# Mutating a nanobody against a Bacillaceae helix-turn-helix protein

The target is a helix-turn-helix protein from Bacillaceae.

Target sequence: MKKNNHNIVDNIQSLLDSDITAYKIQQSTGINRSTIGRLKKGEIEIVKLSLENALKLNQFWEEMKMEIVNNEVIETFDVNTDNIVADGEHEYVLNKITFGDGTVKYEANLEVDGLGDVYEAKQFDTEEEARNYIKEEV

Starting nanobody, numbered sequentially: DVQLVESGGGVVQPGGSLRLSCVASGYNSRIDVMGWYRQAPGKEREKVAHISSTGKTLYADSAKGRFTISRDESKNTVYLQMNSLRPEDTAAYYCRAYNRRPGEYYWGQGTLVTVSS

Here is the predicted structure of the unmutated complex.
């Protein structure tokens, strides 16, 4: 199979396997939290859901995947750059970003004046990779 | 995935002006960083201007004082106002966008700017 067309079922399973509570899911989707609880326990099959409820759960998970629920600044690095064209003081910021689906990424952000502006960014799966990238840039 | 469509390129005489537009569309097309790059024939692609999520701007030395980048967040559109154009500004101009999820850059197909008498 060249392309997986089961994304809605996979998304719902991922939502059910996540740390997101049945209460939070009910609050966002309107689906009864006891139904969510039974889904998490495997007492209700995903494929037996109404189309309406499957779409609501899928849409909620897609929104959570895009939401940044935590952004921790791990370290900042002074930048010695000869080719900076904007006014202000530049620094690399090593961030730990957590998305609503629990995915963690480590992001090297070139920022100006410490105001949280992002001009150049690159993401990595590990803190070590992001740190090594920054060390090579500074 | 995000799609970027540039427009506004054309032929102009030295000293003239052009305004480029780049419209972002597609699934979850909220854009964290947008910028303009250019590539002249036989040369490497180079940075022209960037604009951050808060509207702060960054310009290459060759563009500073002549070009202005701006964005309209309500339309997911970034603009490059190019004034006092010179023959050396002749290039294909590309829009680039960055989204923090999935942590990737997206490129437009480019719009050609030709500055000649």
């Amino acid at each position: 199979m060249k392309k997986n067309n089961h994304n809605i079922v996979d998304n719902i399973q991922s939502l059910l396997d996540s740390d997101i509570t049945a209460y939070k899911i009910q609050q966002s989707t309107g689906i009864n939290r006891s139904t969510i609880g039974r889904l998490k326990k495997g007492e209700i099959e995903i494929v037996k859901l109404s189309l309406e409820n499957a779409l609501k759960l899928n849409q909620f998970w897609e929104e959570m995947k895009m939401e940044i629920v935590n952004n921790e600044v791990i370290e900042t690095f002074d930048v010695n750059t000869d080719n900076i064209v904007a006014d202000g003081e530049h620094e690399y910021v090593l961030n730990k970003i957590t998305f609503g689906d629990g995915t963690v990424k480590y992001e090297a952000n070139l920022e100006v004046d410490g105001l949280g502006d992002v001009y150049e960014a690159k993401q990595f799966d590990t803190e070590e990779e992001a740190r090594n990238y920054i060390k090579e840039e500074v | 995935d995000v799609q970027l469509v540039e427009s506004g390129g054309g032929v102009v005489q030295p000293g003239g002006s052009l305004r480029l537009s780049c419209v972002a569309s597609g699934y979850n097309s909220r854009i964290d960083v947008m910028g303009w790059y250019r590539q002249a024939p036989g040369k490497e692609r180079e940075k022209v201007a960037h604009i951050s999520s808060t509207g702060k701007t960054l310009y290459a030395d060759s563009a500073k004082g002549r070009f202005t980048i701006s964005r309209d967040e309500s339309k997911n559109t970034v603009y490059l106002q190019m004034n006092s154009l010179r023959p050396e500004d002749t290039a294909a101009y590309y829009c680039r966008a960055y989204n923090r999820r999935p942590g990737e850059y997206y490129w437009g197909q480019g719009t050609l700017v030709t500055v000649s008498s």

All structures and binding effects here are computed predictions, and experiments might show something different.

## Trial 1

What does Y27F+L58F+R96M do? Binder Y27 hydrogen-bonds to target E62, L58 rests against target V85, A86 and Y119, and R96 forms a salt bridge with target E120.

Result: The predicted effect is strongly negative, and the starting design remains the current lead. No reliable binding pose emerges, possibly because the hydroxyl and positive charge that paired with the glutamates are gone.

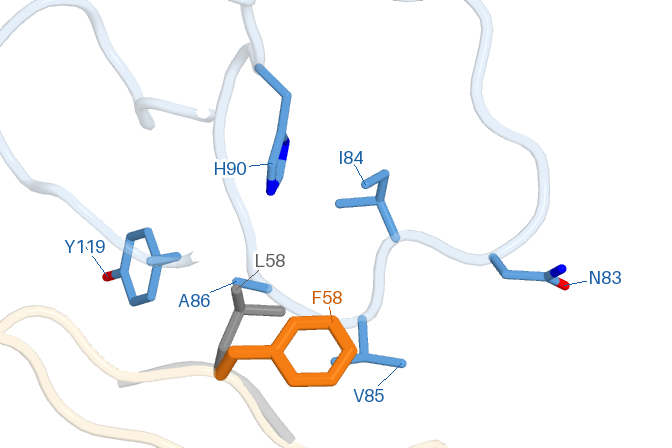
L58F overlaid on the starting pose near target V85, A86 and Y119, with the old side chain gray, the new orange and target residues blue. Throughout, dashed lines are the polar contacts of just the one model drawn; some don't hold up in repeat predictions, and the text doesn't count them.

## Trial 2

How does N28M+S29L+R30N+V33D fare? In CDR1, N28 touches target M66, V33 touches target V118 and Y119, and S29 and R30 lack steady partners.

Result: The predicted effect is positive, and all four mutations enter the current lead. M28 spans target E62 and M66, L29 grazes M66, and N30 touches it and hydrogen-bonds to its backbone. D33 retains contact with target V118. Fuller coverage of the target helix may help, though no mutation is isolated.

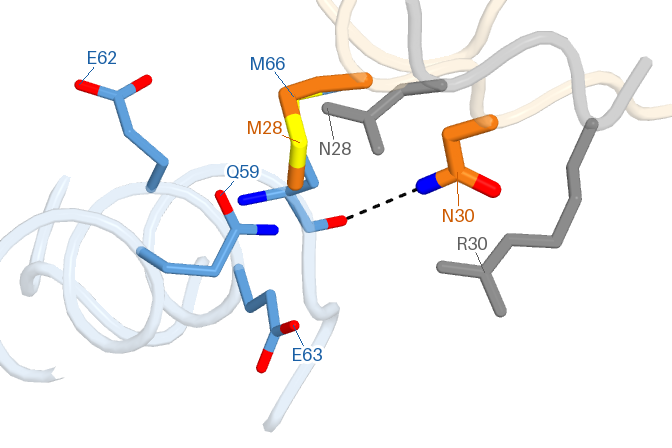
N28M+R30N beside target E62 and M66.

## Trial 3

What follows from L29Y+N30L+R96Y? L29 grazes target M66, N30 bonds to that residue's backbone, and R96 pairs with target E120.

Result: The current lead stays, as the predicted effect is negative. Y29 lies against target M66, but L30 and Y96 find no steady partner and the pose shifts. The lost salt bridge and hydrogen bond plausibly outweigh the added packing.

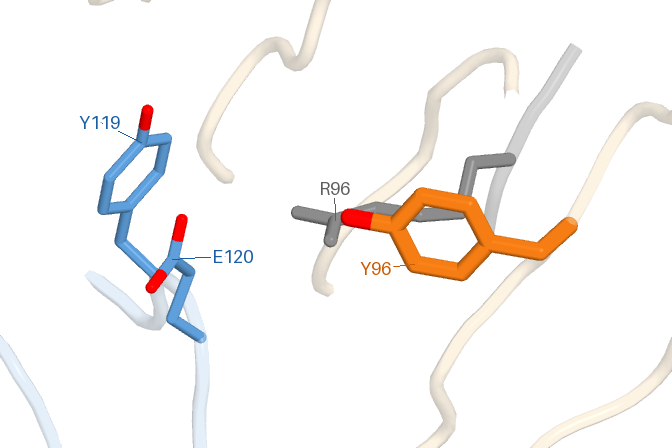
R96Y near target Y119 and E120.

## Trial 4

What happens with S53G+Y98W+P102I? In CDR3, Y98 hydrogen-bonds to target E107 and Q123 and touches A121. P102 brushes target Q123, and S53 in CDR2 brushes target D117.

Result: With a positive predicted effect, this becomes the current lead. W98 keeps the bond to target E107 and lies across E107, A121, K122 and Q123, while G53 and I102 remain peripheral. The broader indole ring may cover these strands better, but its contribution is not isolated.

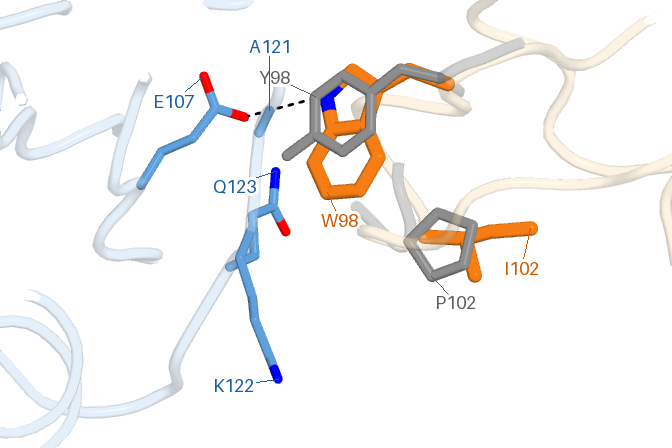
Y98W+P102I with target E107, A121, K122 and Q123.

## Trial 5

What does M28N+G53S+W98Y+Y105F do? M28 touches target M66, G53 grazes target D117, and W98 covers target E107 and A121 to Q123. Y105 in CDR3 contacts target E120 and A121, hydrogen-bonding to the latter's backbone.

Result: The predicted effect is strongly negative. N28 still touches target M66 and S53 has no steady partner. Y98 loses target K122 and Q123, F105 loses the backbone bond, and binder bonds to target E62 and D117 disappear. The cost probably reflects several losses.

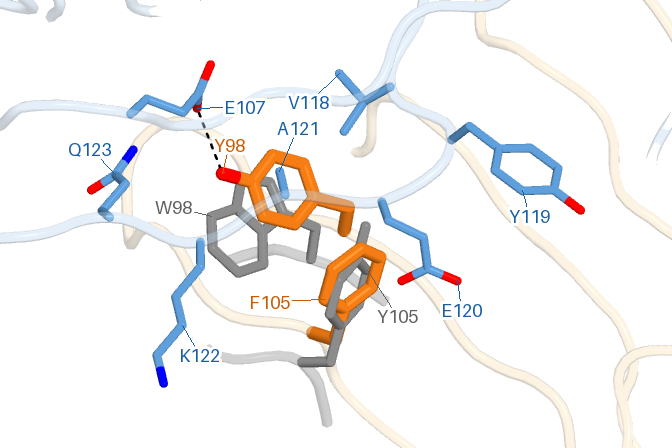
W98Y+Y105F near target E107, E120 and A121.

## Trial 6

How does D33L fare, where the CDR1 aspartate only skims target V118 and Y119?

Result: This single mutation has a strongly negative predicted effect. L33 settles against target V118 and framework residues gain polar contacts with target E120, but H50, K56 and Y105 lose contacts with target L115, G116 and A121, respectively. Leucine's bulk may disturb the neighbouring fit.

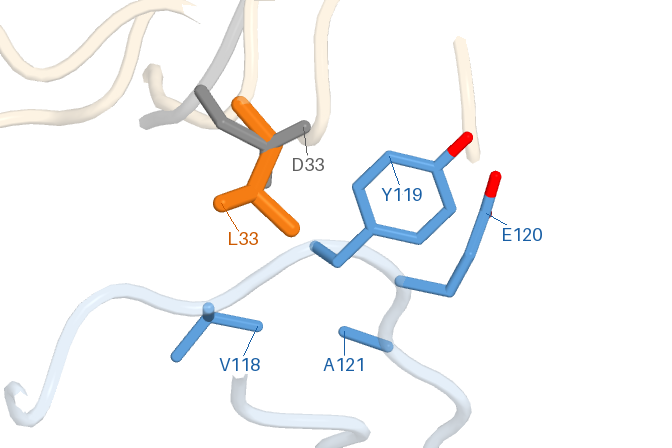
D33L beside target V118 and Y119.

## Trial 7

What comes of N30R+G103S+Y105F? N30 and Y105 bond to the target backbone at M66 and A121, respectively, while G103 in CDR3 grazes target Q123.

Result: The predicted effect is strongly negative, with no dependable pose. Losing the tyrosine hydroxyl or glycine's flexibility could unsettle CDR3, though N30R may also contribute.

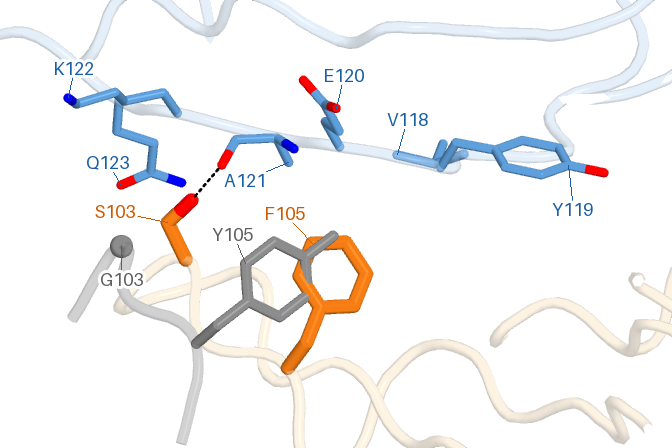
Y105F+G103S near target E120, A121 and Q123.

## Trial 8

What about K56Y+R100K+R101P+G103A? K56 in CDR2 touches target L115 and bonds to the G116 backbone. In CDR3, R100 forms a salt bridge with target E107, R101 forms one with target D101 and bonds to target K65 and T103, and G103 skims target Q123.

Result: A strongly negative predicted effect follows, and the binder cannot be placed with confidence. Proline removes a charge and constrains the loop, while lysine offers fewer hydrogen bonds than arginine, so the arginine mutations are plausible causes.

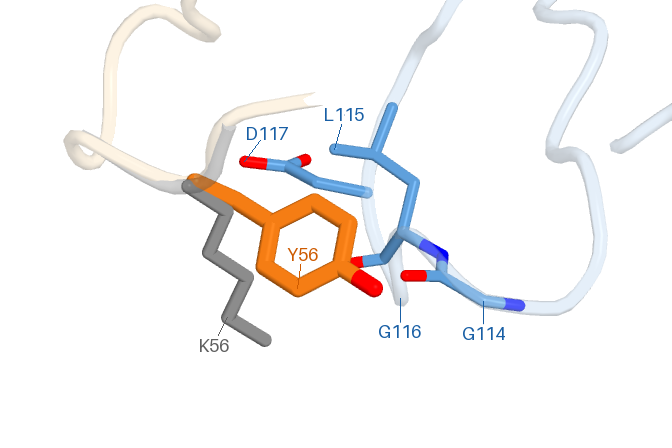
K56Y overlaid on the current lead's pose near target L115 and G116.

## Trial 9

What does W98Y+I102P+G103S+Y105H do to CDR3? W98 bonds to target E107 and covers A121 to Q123, I102 and G103 brush target Q123, and Y105 rests on target E120 and A121.

Result: The predicted effect is strongly negative. H105 keeps the backbone bond to target A121 and S103 meets target Q123, but Y98 makes no bond to target E107 and P102 loses touch. The pose shifts and CDR1 loses helix contacts, suggesting that CDR3 helps position the whole binder.

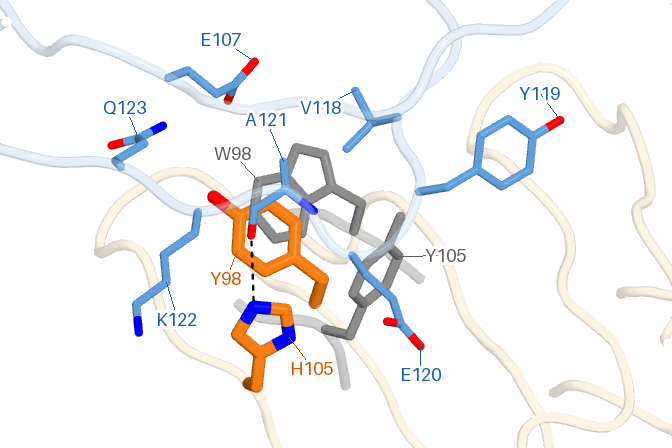
W98Y+Y105H with target E107, V118 and A121.

## Trial 10

How does T54N+G103S+Y105F fare? T54 in CDR2 hydrogen-bonds to target D117, G103 grazes target Q123, and Y105 bonds to the backbone of target A121.

Result: Here the predicted effect is strongly negative. In a shifted pose, S103 touches target Q123 and F105 lies along target Y119 to A121, while N54 has no steady partner. The new packing apparently cannot replace the lost hydrogen bonds.

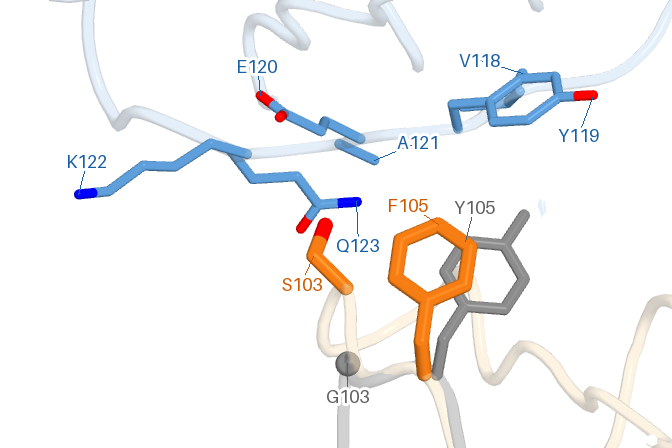
Y105F+G103S near target Y119 to Q123, with the old binder overlaid on the new pose.

## Trial 11

What does G103Q do alone, given the glycine's faint contact with target Q123?

Result: Its predicted effect is strongly negative, and no trustworthy pose emerges. So faint a contact cannot explain this. CDR3 may need glycine's small size or unusual backbone angles, consistent with the serine and alanine variants also losing.

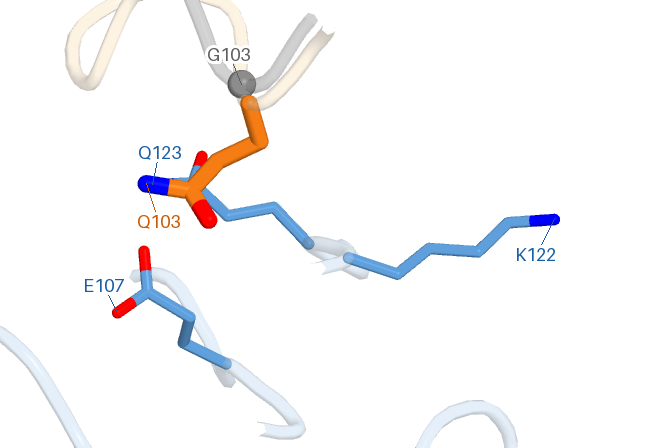
G103Q overlaid on the current lead's pose near target K122 and Q123.

## Trial 12

What follows from M28S+S52K+K56V? M28 touches target M66. In CDR2, S52 hydrogen-bonds to target D117, and K56 contacts target L115 and the G116 backbone.

Result: The combination has a strongly negative predicted effect and leaves the pose uncertain. Although lysine complements aspartate in charge, it may be too long for position 52, and the other mutations shorten contacting side chains.

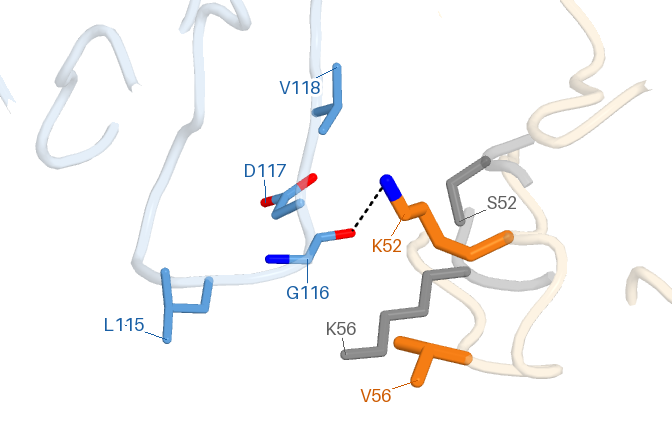
S52K+K56V beside target L115, G116 and D117.

## Trial 13

What happens with S52T+T57F+L58Q in CDR2? S52 bonds to target D117, T57 skims target L115, and L58 sits against target L115 and Y119.

Result: The predicted effect is strongly negative. T52 touches target D117 without the hydrogen bond, and F57 lacks a steady partner. Q58 keeps target Y119 but trades L115 for A86 and a backbone bond to V85. A looser hold on the target's L115 to D117 loop may be responsible.

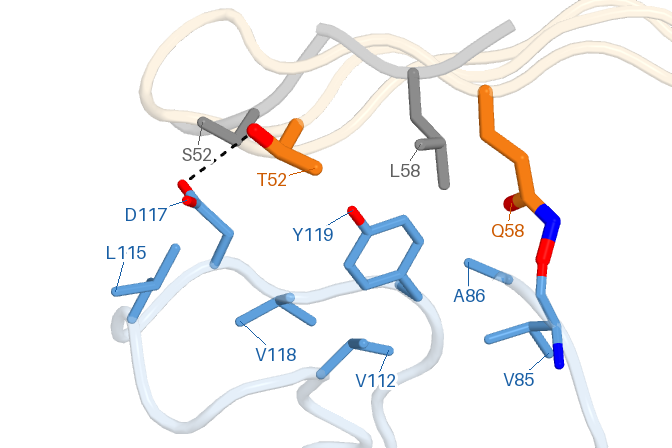
L58Q+S52T among target V85, L115, D117 and Y119.

## Trial 14

What does N30V do, where the CDR1 asparagine hydrogen-bonds to the backbone of target M66?

Result: The predicted effect is positive, and V30 joins the current lead. It nestles against target M66 as M28 and R101 give up that contact, and R100 gains target I97. A compact nonpolar group seems to suit the methionine. Shape may matter too, since leucine made no steady contact here amid trial 3's other mutations.

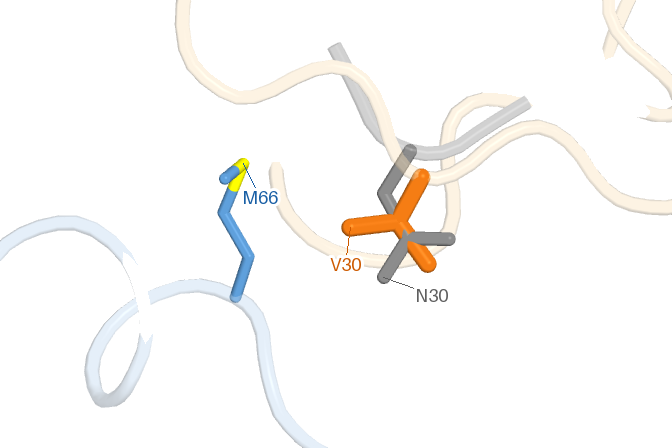
N30V beside target M66.

## Trial 15

How does L29E+R100N+G103H+Y105H fare? L29 and G103 graze target M66 and Q123, respectively. R100 pairs with target E107 and lies against I68 and I97, while Y105 bonds to the backbone of target A121.

Result: The predicted effect is strongly negative, without a reliable pose. Asparagine lacks arginine's reach and charge, although trial 11 suggests that replacing G103 could be enough.

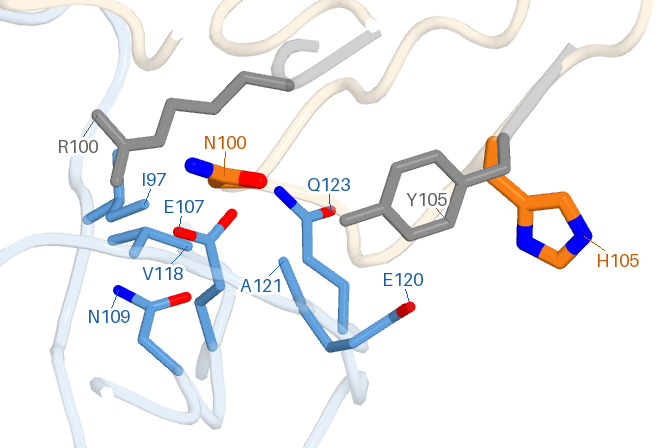
R100N+Y105H overlaid on the current lead's pose near target I97, E107 and A121.

## Trial 16

What does M28N do alone, now that this CDR1 methionine rests against target K65?

Result: Restoring asparagine has a strongly negative predicted effect. N28 touches target M66 instead, Y27 loses its bonds to target E62 and K65, and R101 loses its bond to target T103. Methionine's longer, nonpolar chain may help align CDR1 with the helix.

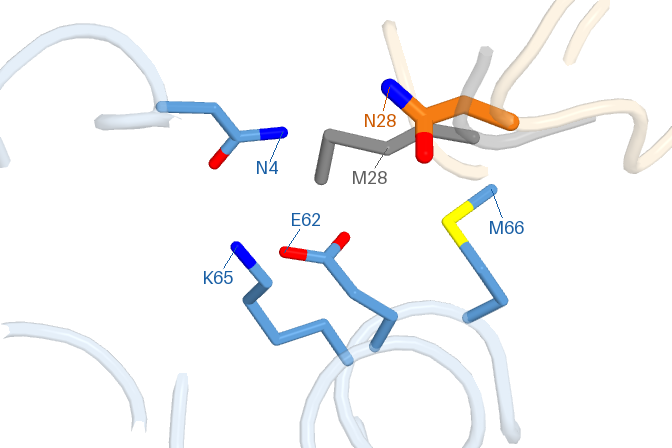
M28N near target E62, K65 and M66.

## What does this target want from a binder?

The best design is the current lead from trial 14, carrying N28M+S29L+R30V+V33D+S53G+Y98W+P102I. Relative to the start, the predicted effect is strongly positive, and the modelled interface is confident.

Final sequence: DVQLVESGGGVVQPGGSLRLSCVASGYMLVIDDMGWYRQAPGKEREKVAHISGTGKTLYADSAKGRFTISRDESKNTVYLQMNSLRPEDTAAYYCRAWNRRIGEYYWGQGTLVTVSS

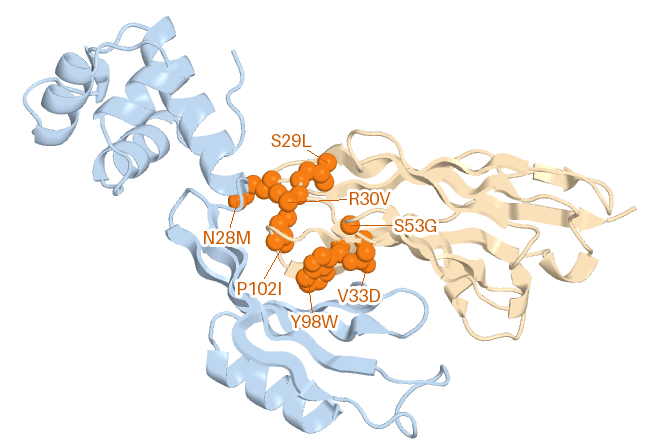
The final complex, with the target pale blue, the binder pale orange and side chains that differ from the start as orange spheres.

In CDR3, the predictions favor arginines facing acidic residues: binder R96, R100 and R101 pair with target E120, E107 and D101, respectively. They also favor a broad aromatic W98 over target E107 and A121 to Q123, glycine at 103, and Y105 bonding to the backbone of target A121.

In CDR1, they favor Y27 hydrogen-bonding to target E62 and K65, with methionine at 28 and compact valine at 30 against the helix. In CDR2, they favor the small hydroxyl side chains S52 and T54 at target D117, K56 reaching the target G116 backbone, and H50 and L58 against target L115 and Y119.

Single mutations argue against N28, L33 and Q103 in the binder. Combined mutations suggest, less directly, avoiding loss of the CDR3 arginines, replacement of Y105, or larger residues at 52 and 54. Even positions with little target contact, such as binder 33 and 103, can matter greatly to predicted binding.